Scientist: The target is the bacterial UPF0311 protein DKG75_13230: MLPYSSEFAFSYTVALAPPDVVGPGPGGIRLNFRLLGGEFAGPRLKGTVLPGGTDFVTLRSDGVLDIDVRGLLKTEDGAVIDIAYKGVIDAGPDAYAGFLAGSLPAALLVRAAPRLTAAHPDYLWLNRLQFYSIGRAVPQDLKAEFDVYALV

The starting minibinder is: KKKKKKRKKEILKELERAKRNYRQRVARAIREAEESGGDDDEVQAELLRMWRYFMEMYFSLLFELKEAD

Predicted structure:
């Protein structure tokens, strides 16, 4: 068994616009949520989530939500860091039919694998690590929050 | 504060009305399609248009509700 550990990197919150509704496609129902901004903080970096990113969400017929997020973080000392992640939300086998019937999920647990890209010298270490995150979203709140860990 | 609380209450009523109306319209459309033997592609297209309108309206109301807090 290969050894590993988990090191807390940062938490963040993000506000979302109402979705741009694409609708049912070959892979499921597509809804895109623009990121309106937010904050992040951790032991080695903190700052804001910049507006302008997007979460490209697909609700699959098996009740899993695929998320695909592109965004930017800005540290307090002015570094701009790219964050990109895919993840899944298991909303249960009835979620697809329920969604079409007007039933929205109450709370969603997100599991994702962020990649971070930095050029500022103080943050180059982000480029060398694989991250994972646990998130929570409540559709009624139009926001999401995440805890991000490095796999070390 | 009083005006904000009144708007929030109005939005909540609209949310519940929107869900109820949507479900009733979908149920009717499905029943009518089954009774007439209509074109499955046309029925699906109509249901999708109804669903899209509902989703856009519902999330718009949720956003307005959040703004009212």
């Amino acid at each position: 068994m290969l050894p590993y550990s988990s090191e807390f990197a940062f938490s963040y919150t993000v506000a979302l616009a109402p979705p741009d509704v694409v609708g049912p496609g070959p892979g499921g129902i597509r809804l895109n949520f623009r990121l309106l901004g937010g904050e992040f903080a951790g032991p080695r970096l903190k700052g804001t989530v910049l507006p302008g990113g997007t979460d490209f969400v697909t609700l699959r017929s098996d009740g899993v939500l695929d998320i695909d997020v592109r965004g930017l973080l800005k540290t307090e000392d002015g570094a701009v860091i790219d964050i990109a992640y895919k993840g899944v939300i298991d909303a249960g086998p009835d979620a697809y039919a329920g969604f079409l019937a007007g039933s929205l999920p109450a709370a969603l647990l997100v599991r994702a694998a962020p990649r971070l890209t930095a050029a500022h010298p103080d943050y180059l270490w982000l480029n060398r690590l694989q991250f994972y995150s646990i998130g929570r979203a409540v559709p009624q709140d139009l926001k999401a929050e995440f805890d991000v860990y490095a796999l070390v | 504060k009083k005006k904000k609380k009144k708007r929030k209450k109005e939005i909540l009523k609209e949310l519940e009305r929107a869900k109820r109306n949507y479900r009733q319209r979908v149920a009717r459309a499905i029943r009518e399609a089954e009774e007439s033997g209509g074109d499955d592609d046309e029925v699906q297209a109509e249901l999708l248009r109804m669903w899209r309108y509902f989703m856009e309206m519902y999330f718009s109301l949720l956003f307005e509700l959040k703004e009212a807090d």

All structures and binding effects discussed here are computed rather than measured.

The first variant is R23->W. In binder helix 1, R23 hydrogen-bonds to the backbone of target A101 and G102. What does tryptophan do?

Colleague: Predicted binding is reduced, and the variant has no reliable placement on the target. A rigid indole probably cannot reach those backbone carbonyls as the long, flexible arginine does.

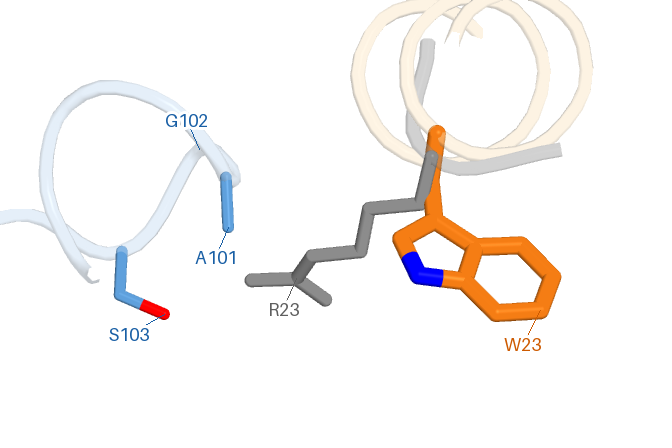
R23->W overlaid on the earlier design's pose near target A101, G102 and S103, with the old side chain gray, the new one orange and target residues blue. Dashes in these pictures mark polar contacts in a single prediction; the text goes by what most predictions agree on, which may be fewer bonds.

Scientist: What about R23->E, replacing the same hydrogen-bonding arginine with an acid?

Colleague: Predicted affinity decreases, again without a trustworthy pose. Glutamate cannot donate hydrogen bonds to carbonyl oxygens, so polarity alone seems insufficient here.

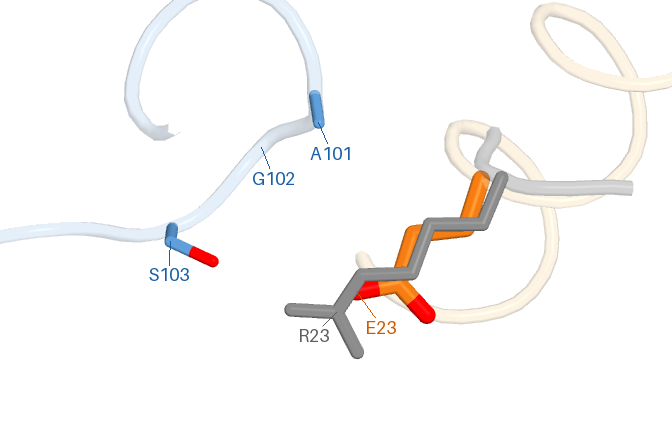
R23->E near target A101, G102 and S103.

Scientist: In binder helix 2, L48 rests against target P24. How does L48->M fare?

Colleague: Predicted binding is essentially unchanged, so the starting design remains the running best. Methionine keeps P24 and reaches target I29 and L100, while binder F59 picks up target L104. The extra contacts may be offset by the cost of ordering a more flexible side chain.

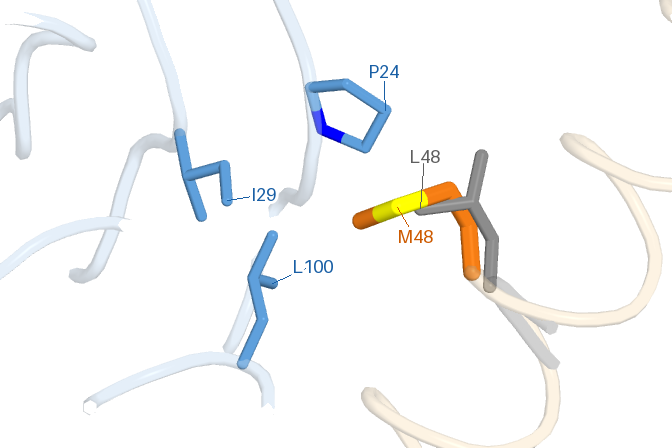
L48->M with target P24, I29 and L100.

Scientist: Near the end of helix 2, K66 hydrogen-bonds to the backbone of target L142. What happens with K66->R?

Colleague: Predicted affinity increases, and this becomes the running best. Arginine retains the L142 bond, adds one to the backbone of target L16 and lies against target K143. Its broad guanidinium group can donate in several directions, which probably lets it bridge these separate stretches of the target.

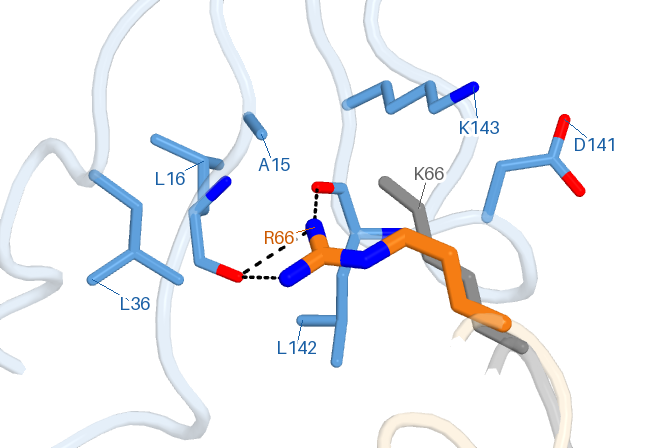
K66->R with target L16, L142 and K143.

Scientist: Next is R23->H + L62->M. In the running best, R23 only grazes target A101, G102 and S103, while L62 in helix 2 contacts target Q140 and L142.

Colleague: The pair reduces predicted binding and leaves the pose uncertain. Histidine's shorter reach would fit the earlier losses at position 23, but methionine could also contribute, and their effects cannot be separated.

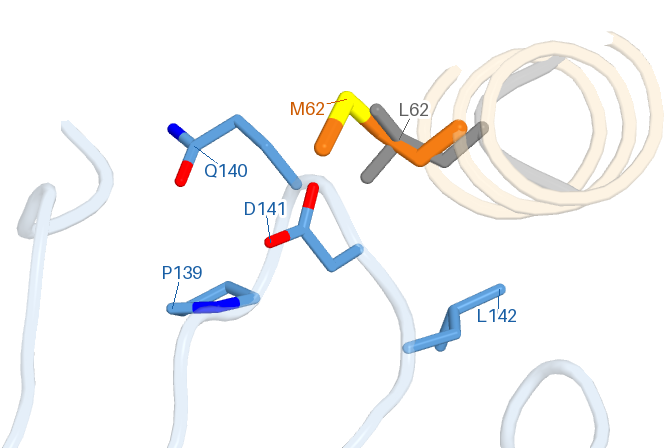
L62->M overlaid on the earlier design's pose near target Q140 and L142.

Scientist: Q44, early in helix 2, has no stable contact with the target. Does Q44->R matter?

Colleague: Predicted affinity stays about level, and the mutation is not kept. Arginine finds no lasting partner either, though binder F63 gains a contact with target A17. The position seems too remote for its charge to matter.

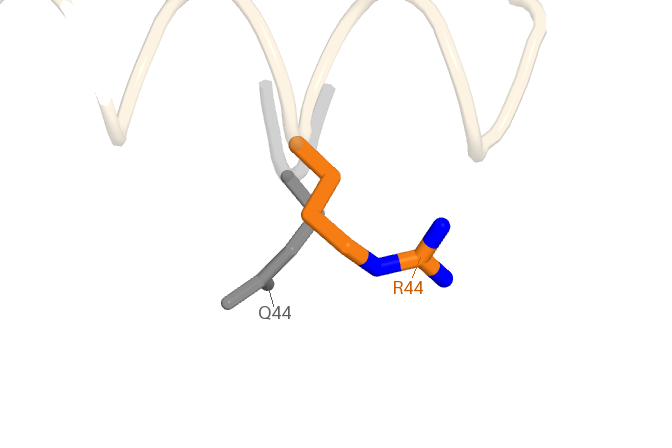
Q44->R, with no target residue close enough to be drawn.

Scientist: K19 in helix 1 just brushes target G102. What comes of K19->L?

Colleague: Predicted binding is greatly reduced, with no dependable pose. So faint a contact does not explain so large a loss. Possibly this edge of the interface needs a long, polar side chain that stays comfortable in water.

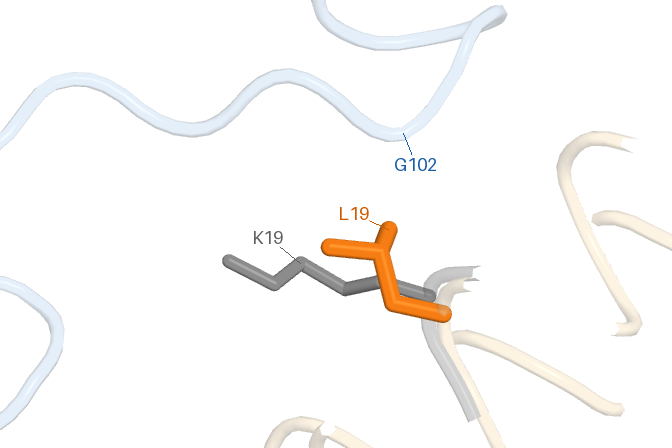
K19->L overlaid on the earlier design's pose near target G102.

Scientist: Now R66->H, replacing the arginine that bonds to the backbone of target L16 and L142 and touches K143.

Colleague: Predicted affinity decreases sharply, and the binder can no longer be placed with confidence. Histidine is shorter than lysine or arginine and mostly uncharged, so it probably cannot reach and hold those backbone groups.

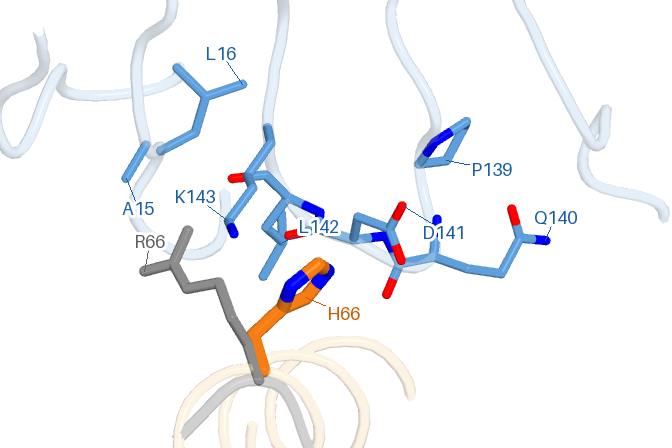
R66->H overlaid on the earlier design's pose near target L16, L142 and K143.

Scientist: And R23->Y + R66->L? R23 lightly touches target A101 through S103, and R66 links target L16 and L142.

Colleague: There is a large decrease in predicted affinity, and no convincing pose emerges. Leucine has no side-chain donor for the bonds at 66, and tyrosine may suit 23 as poorly as tryptophan does. Either or both could be responsible.

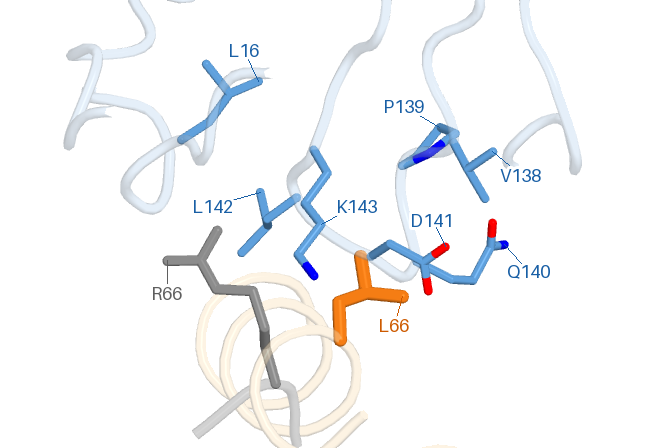
R66->L overlaid on the earlier design's pose near target L16, L142 and K143.

Scientist: In the middle of helix 2, M55 sits against target F99. How does M55->W turn out?

Colleague: Predicted binding is greatly improved, making this the running best, with R66 retained. Tryptophan covers target F99, G102, S103 and L104 and hydrogen-bonds to the F99 backbone, although binder Y58 loses its contact with L104. The broad indole probably fills space that methionine leaves open, while its NH satisfies a carbonyl.

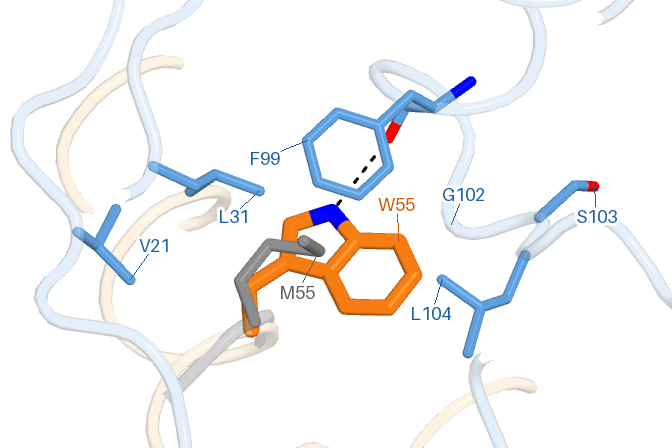
M55->W with target F99, G102, S103 and L104.

Scientist: Then comes L12->R + W51->F. L12 in helix 1 makes no lasting target contact. W51 in helix 2 touches target V21, G23, P24, I29, F99 and L100, and bonds to the F99 backbone.

Colleague: Predicted affinity increases, and both mutations enter the running best. R12 stays clear of the target, while F51 keeps the same packing partners but gives up the hydrogen bond. Binder F59 gains target P18 and F33; binder L48 loses target P24, and R52 loses its bond to target V22. The smaller ring may let the helix settle better now that W55 bonds to F99, but neither mutation is tested alone, so the credit stays with the pair.

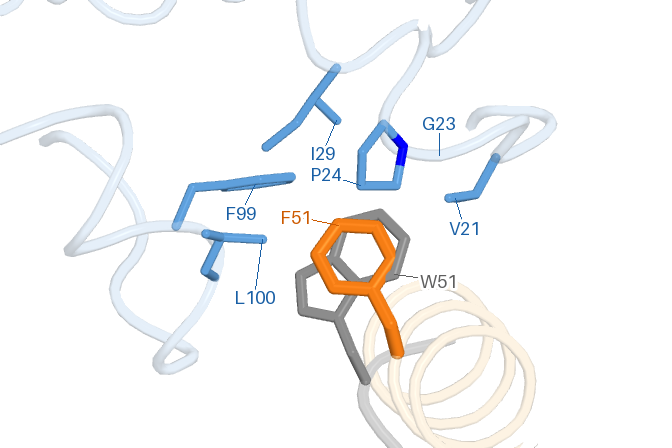
W51->F with target V21, G23, P24, I29, F99 and L100.

Scientist: What about W55->Q? The tryptophan bonds to the backbone of target F99 and covers F99 and G102 through L104.

Colleague: Predicted binding is much reduced. Glutamine keeps both the bond and the packing with F99, but loses G102, S103 and L104. Binder F51 also loses target G23, while F63 gains target A17. Since the hydrogen bond survives, tryptophan's advantage probably lies mainly in its broad ring surface.

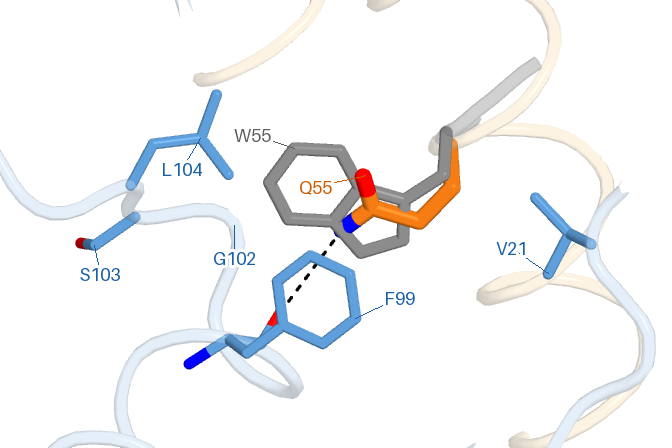
W55->Q with target F99, G102, S103 and L104.

Scientist: L62 now leans on target Q140. What does L62->K do?

Colleague: It decreases predicted affinity. Lysine still touches Q140, but binder F59 loses target F33. A charged, flexible side chain may support the neighboring hydrophobic packing less well than compact leucine.

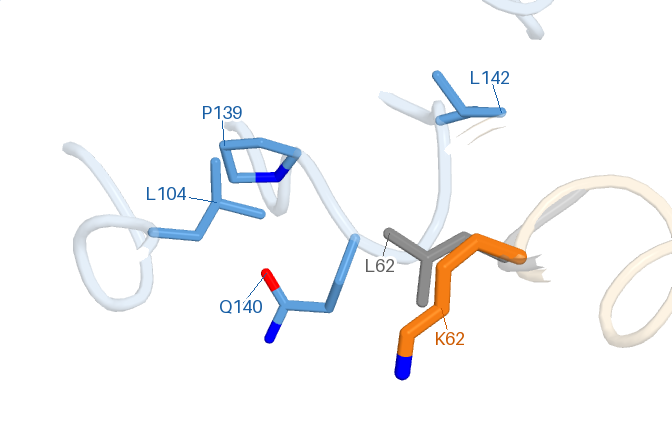
L62->K with target L104, Q140 and L142.

Scientist: Back in helix 1, K19 still only skims target G102. How about K19->R?

Colleague: Predicted binding is virtually unchanged, so lysine stays. Arginine sits more fully against G102, to no evident benefit. Set beside the leucine result, this suggests that the position prefers a long, positive side chain and accepts either one.

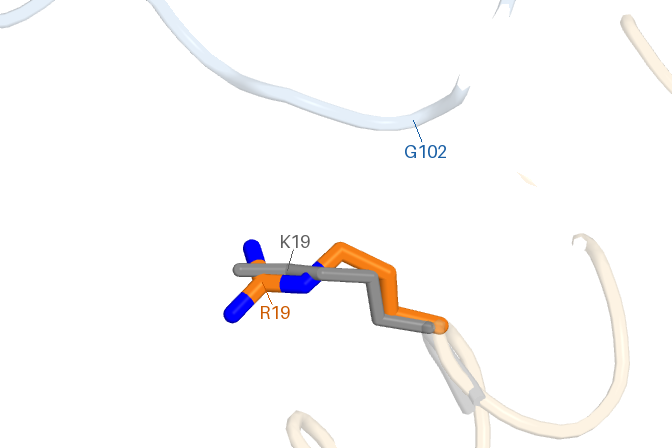
K19->R near target G102.

Scientist: Take K19->R + E42->A, combining that light G102 contact with a helix 2 glutamate that has no steady target partner.

Colleague: Again predicted affinity hardly moves, and neither mutation is kept. R19 meets G102 as before, and A42 remains off the interface. Comparison with K19->R alone suggests that the acid at 42 contributes little.

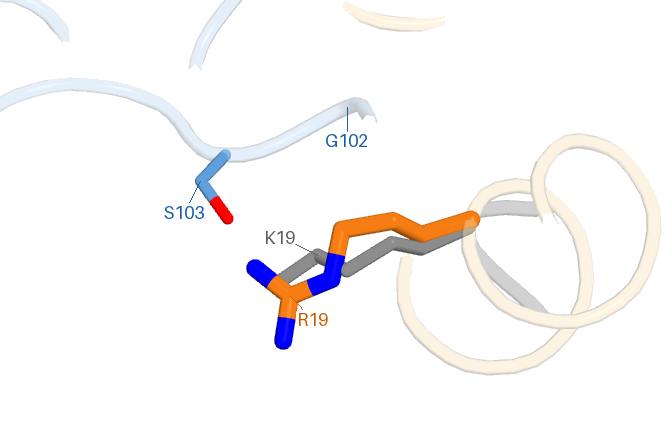
K19->R near target G102 and S103.

Scientist: F51 nestles among target V21, G23, P24, I29, F99 and L100. What follows from F51->Y?

Colleague: Predicted binding is reduced. Tyrosine loses G23 and P24, binder R23 loses the hydrogen bonds it makes to target A101 and S103 in the running best, and binder F59 loses target F33. New contacts, from binder V26 to target A101 and from binder L47 and L48 to target L100, do not compensate. The hydroxyl at the ring's tip probably fits poorly in this largely nonpolar pocket and shifts the binder.

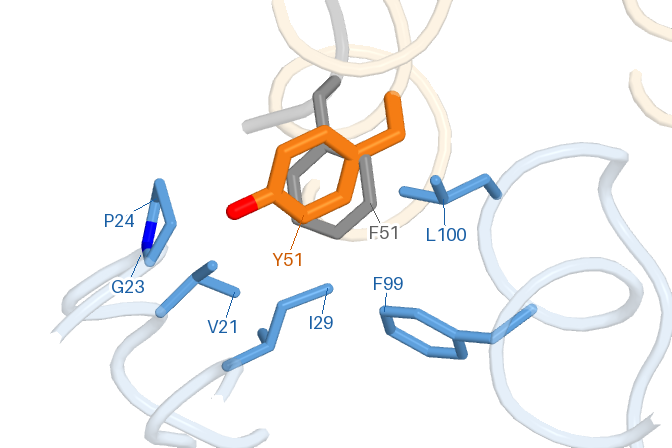
F51->Y with target V21, G23, P24, I29, F99 and L100.

Scientist: And L62->F, at the leucine beside target Q140?

Colleague: Predicted affinity decreases steeply, and no credible pose is found. The rigid ring may crowd the target around Q140. Together with the lysine result, this suggests that size and shape matter here as well as hydrophobicity.

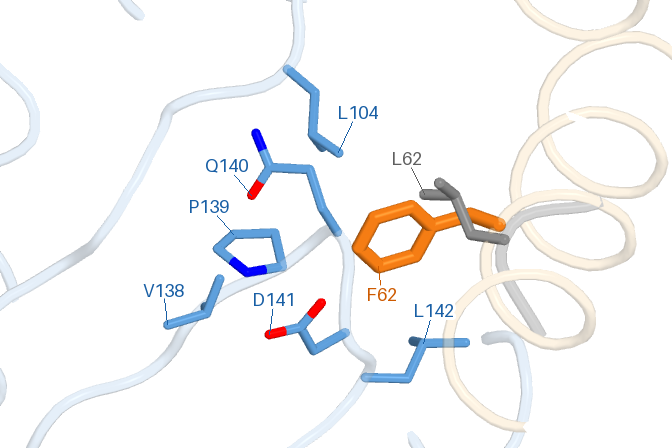
L62->F overlaid on the earlier design's pose near target Q140 and L142.

Scientist: Consider K5->E + E14->L. Both lie in helix 1, and neither has a persistent contact with the target.

Colleague: These leave predicted binding about the same and are not carried forward. Neither new side chain engages the target, which is probably why reversing one charge and removing another has so little effect.

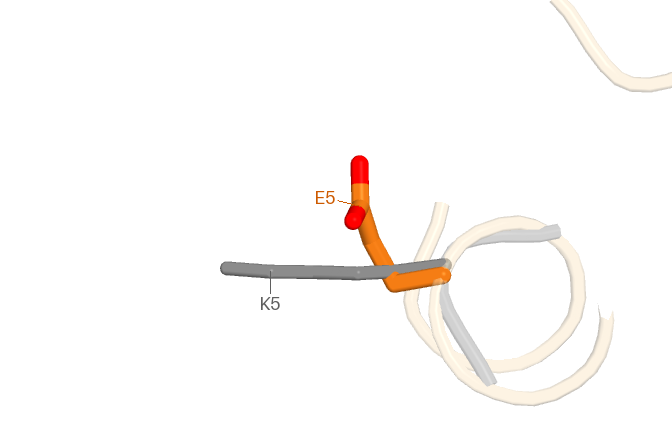
K5->E, with no target residue close enough to be drawn.

Scientist: What about D40->P + R52->Q in helix 2? D40 is away from the interface, and R52 hydrogen-bonds to the backbone of target V21.

Colleague: Predicted affinity is roughly unchanged, so the running best stands. P40 makes no steady contact, while Q52 bonds to the backbone of target V21 and V22. A neutral amide seems able to stand in for arginine here, and proline is often tolerated near the start of a helix.

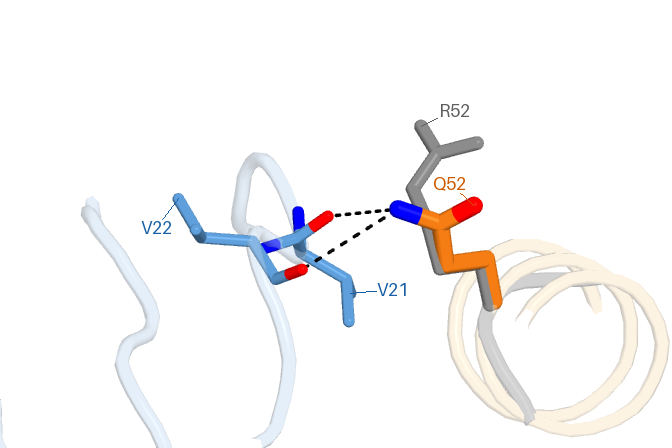
R52->Q with target V21 and V22.

Scientist: Which design is best overall?

Colleague: The one carrying L12->R + W51->F + M55->W + K66->R. Its predicted binding is greatly improved over the start, and its interface is modelled with confidence.

Its sequence is: KKKKKKRKKEIRKELERAKRNYRQRVARAIREAEESGGDDDEVQAELLRMFRYFWEMYFSLLFELREAD

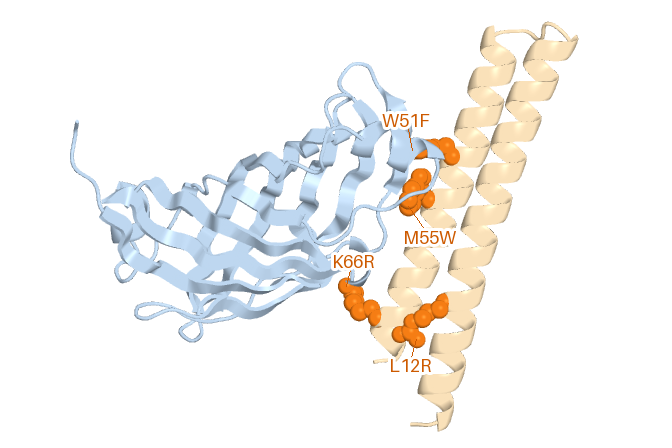
The whole final complex, with the target pale blue, the binder pale orange and side chains that differ from the start as orange spheres.

Scientist: So what does this target want from a binder?

Colleague: The predictions favor an aromatic face on helix 2, flanked by hydrogen bonds to the target's backbone. Position 55 does best with a broad tryptophan over target F99 through L104. Position 51 suits phenylalanine in the pocket around target V21, P24, I29 and F99, though its gain over tryptophan comes paired with L12->R. Binder F59 and F63 continue the packing around target P18 and L142, and binder Y22 and F54 meet target G102, but none of those four is varied.

At the edges, the predictions favor arginine at 66 to bridge target L16 and L142, arginine at 23 beside target A101 and S103, lysine or arginine at 19, and leucine at 62. Arginine or glutamine serves at 52.

They argue against leucine at 19, tryptophan or glutamate at 23, tyrosine at 51, glutamine at 55, lysine or phenylalanine at 62, and histidine at 66. The mutations at 5, 14, 40, 42 and 44, away from the target, make little predicted difference, and added contacts, as at 48, do not by themselves increase predicted affinity.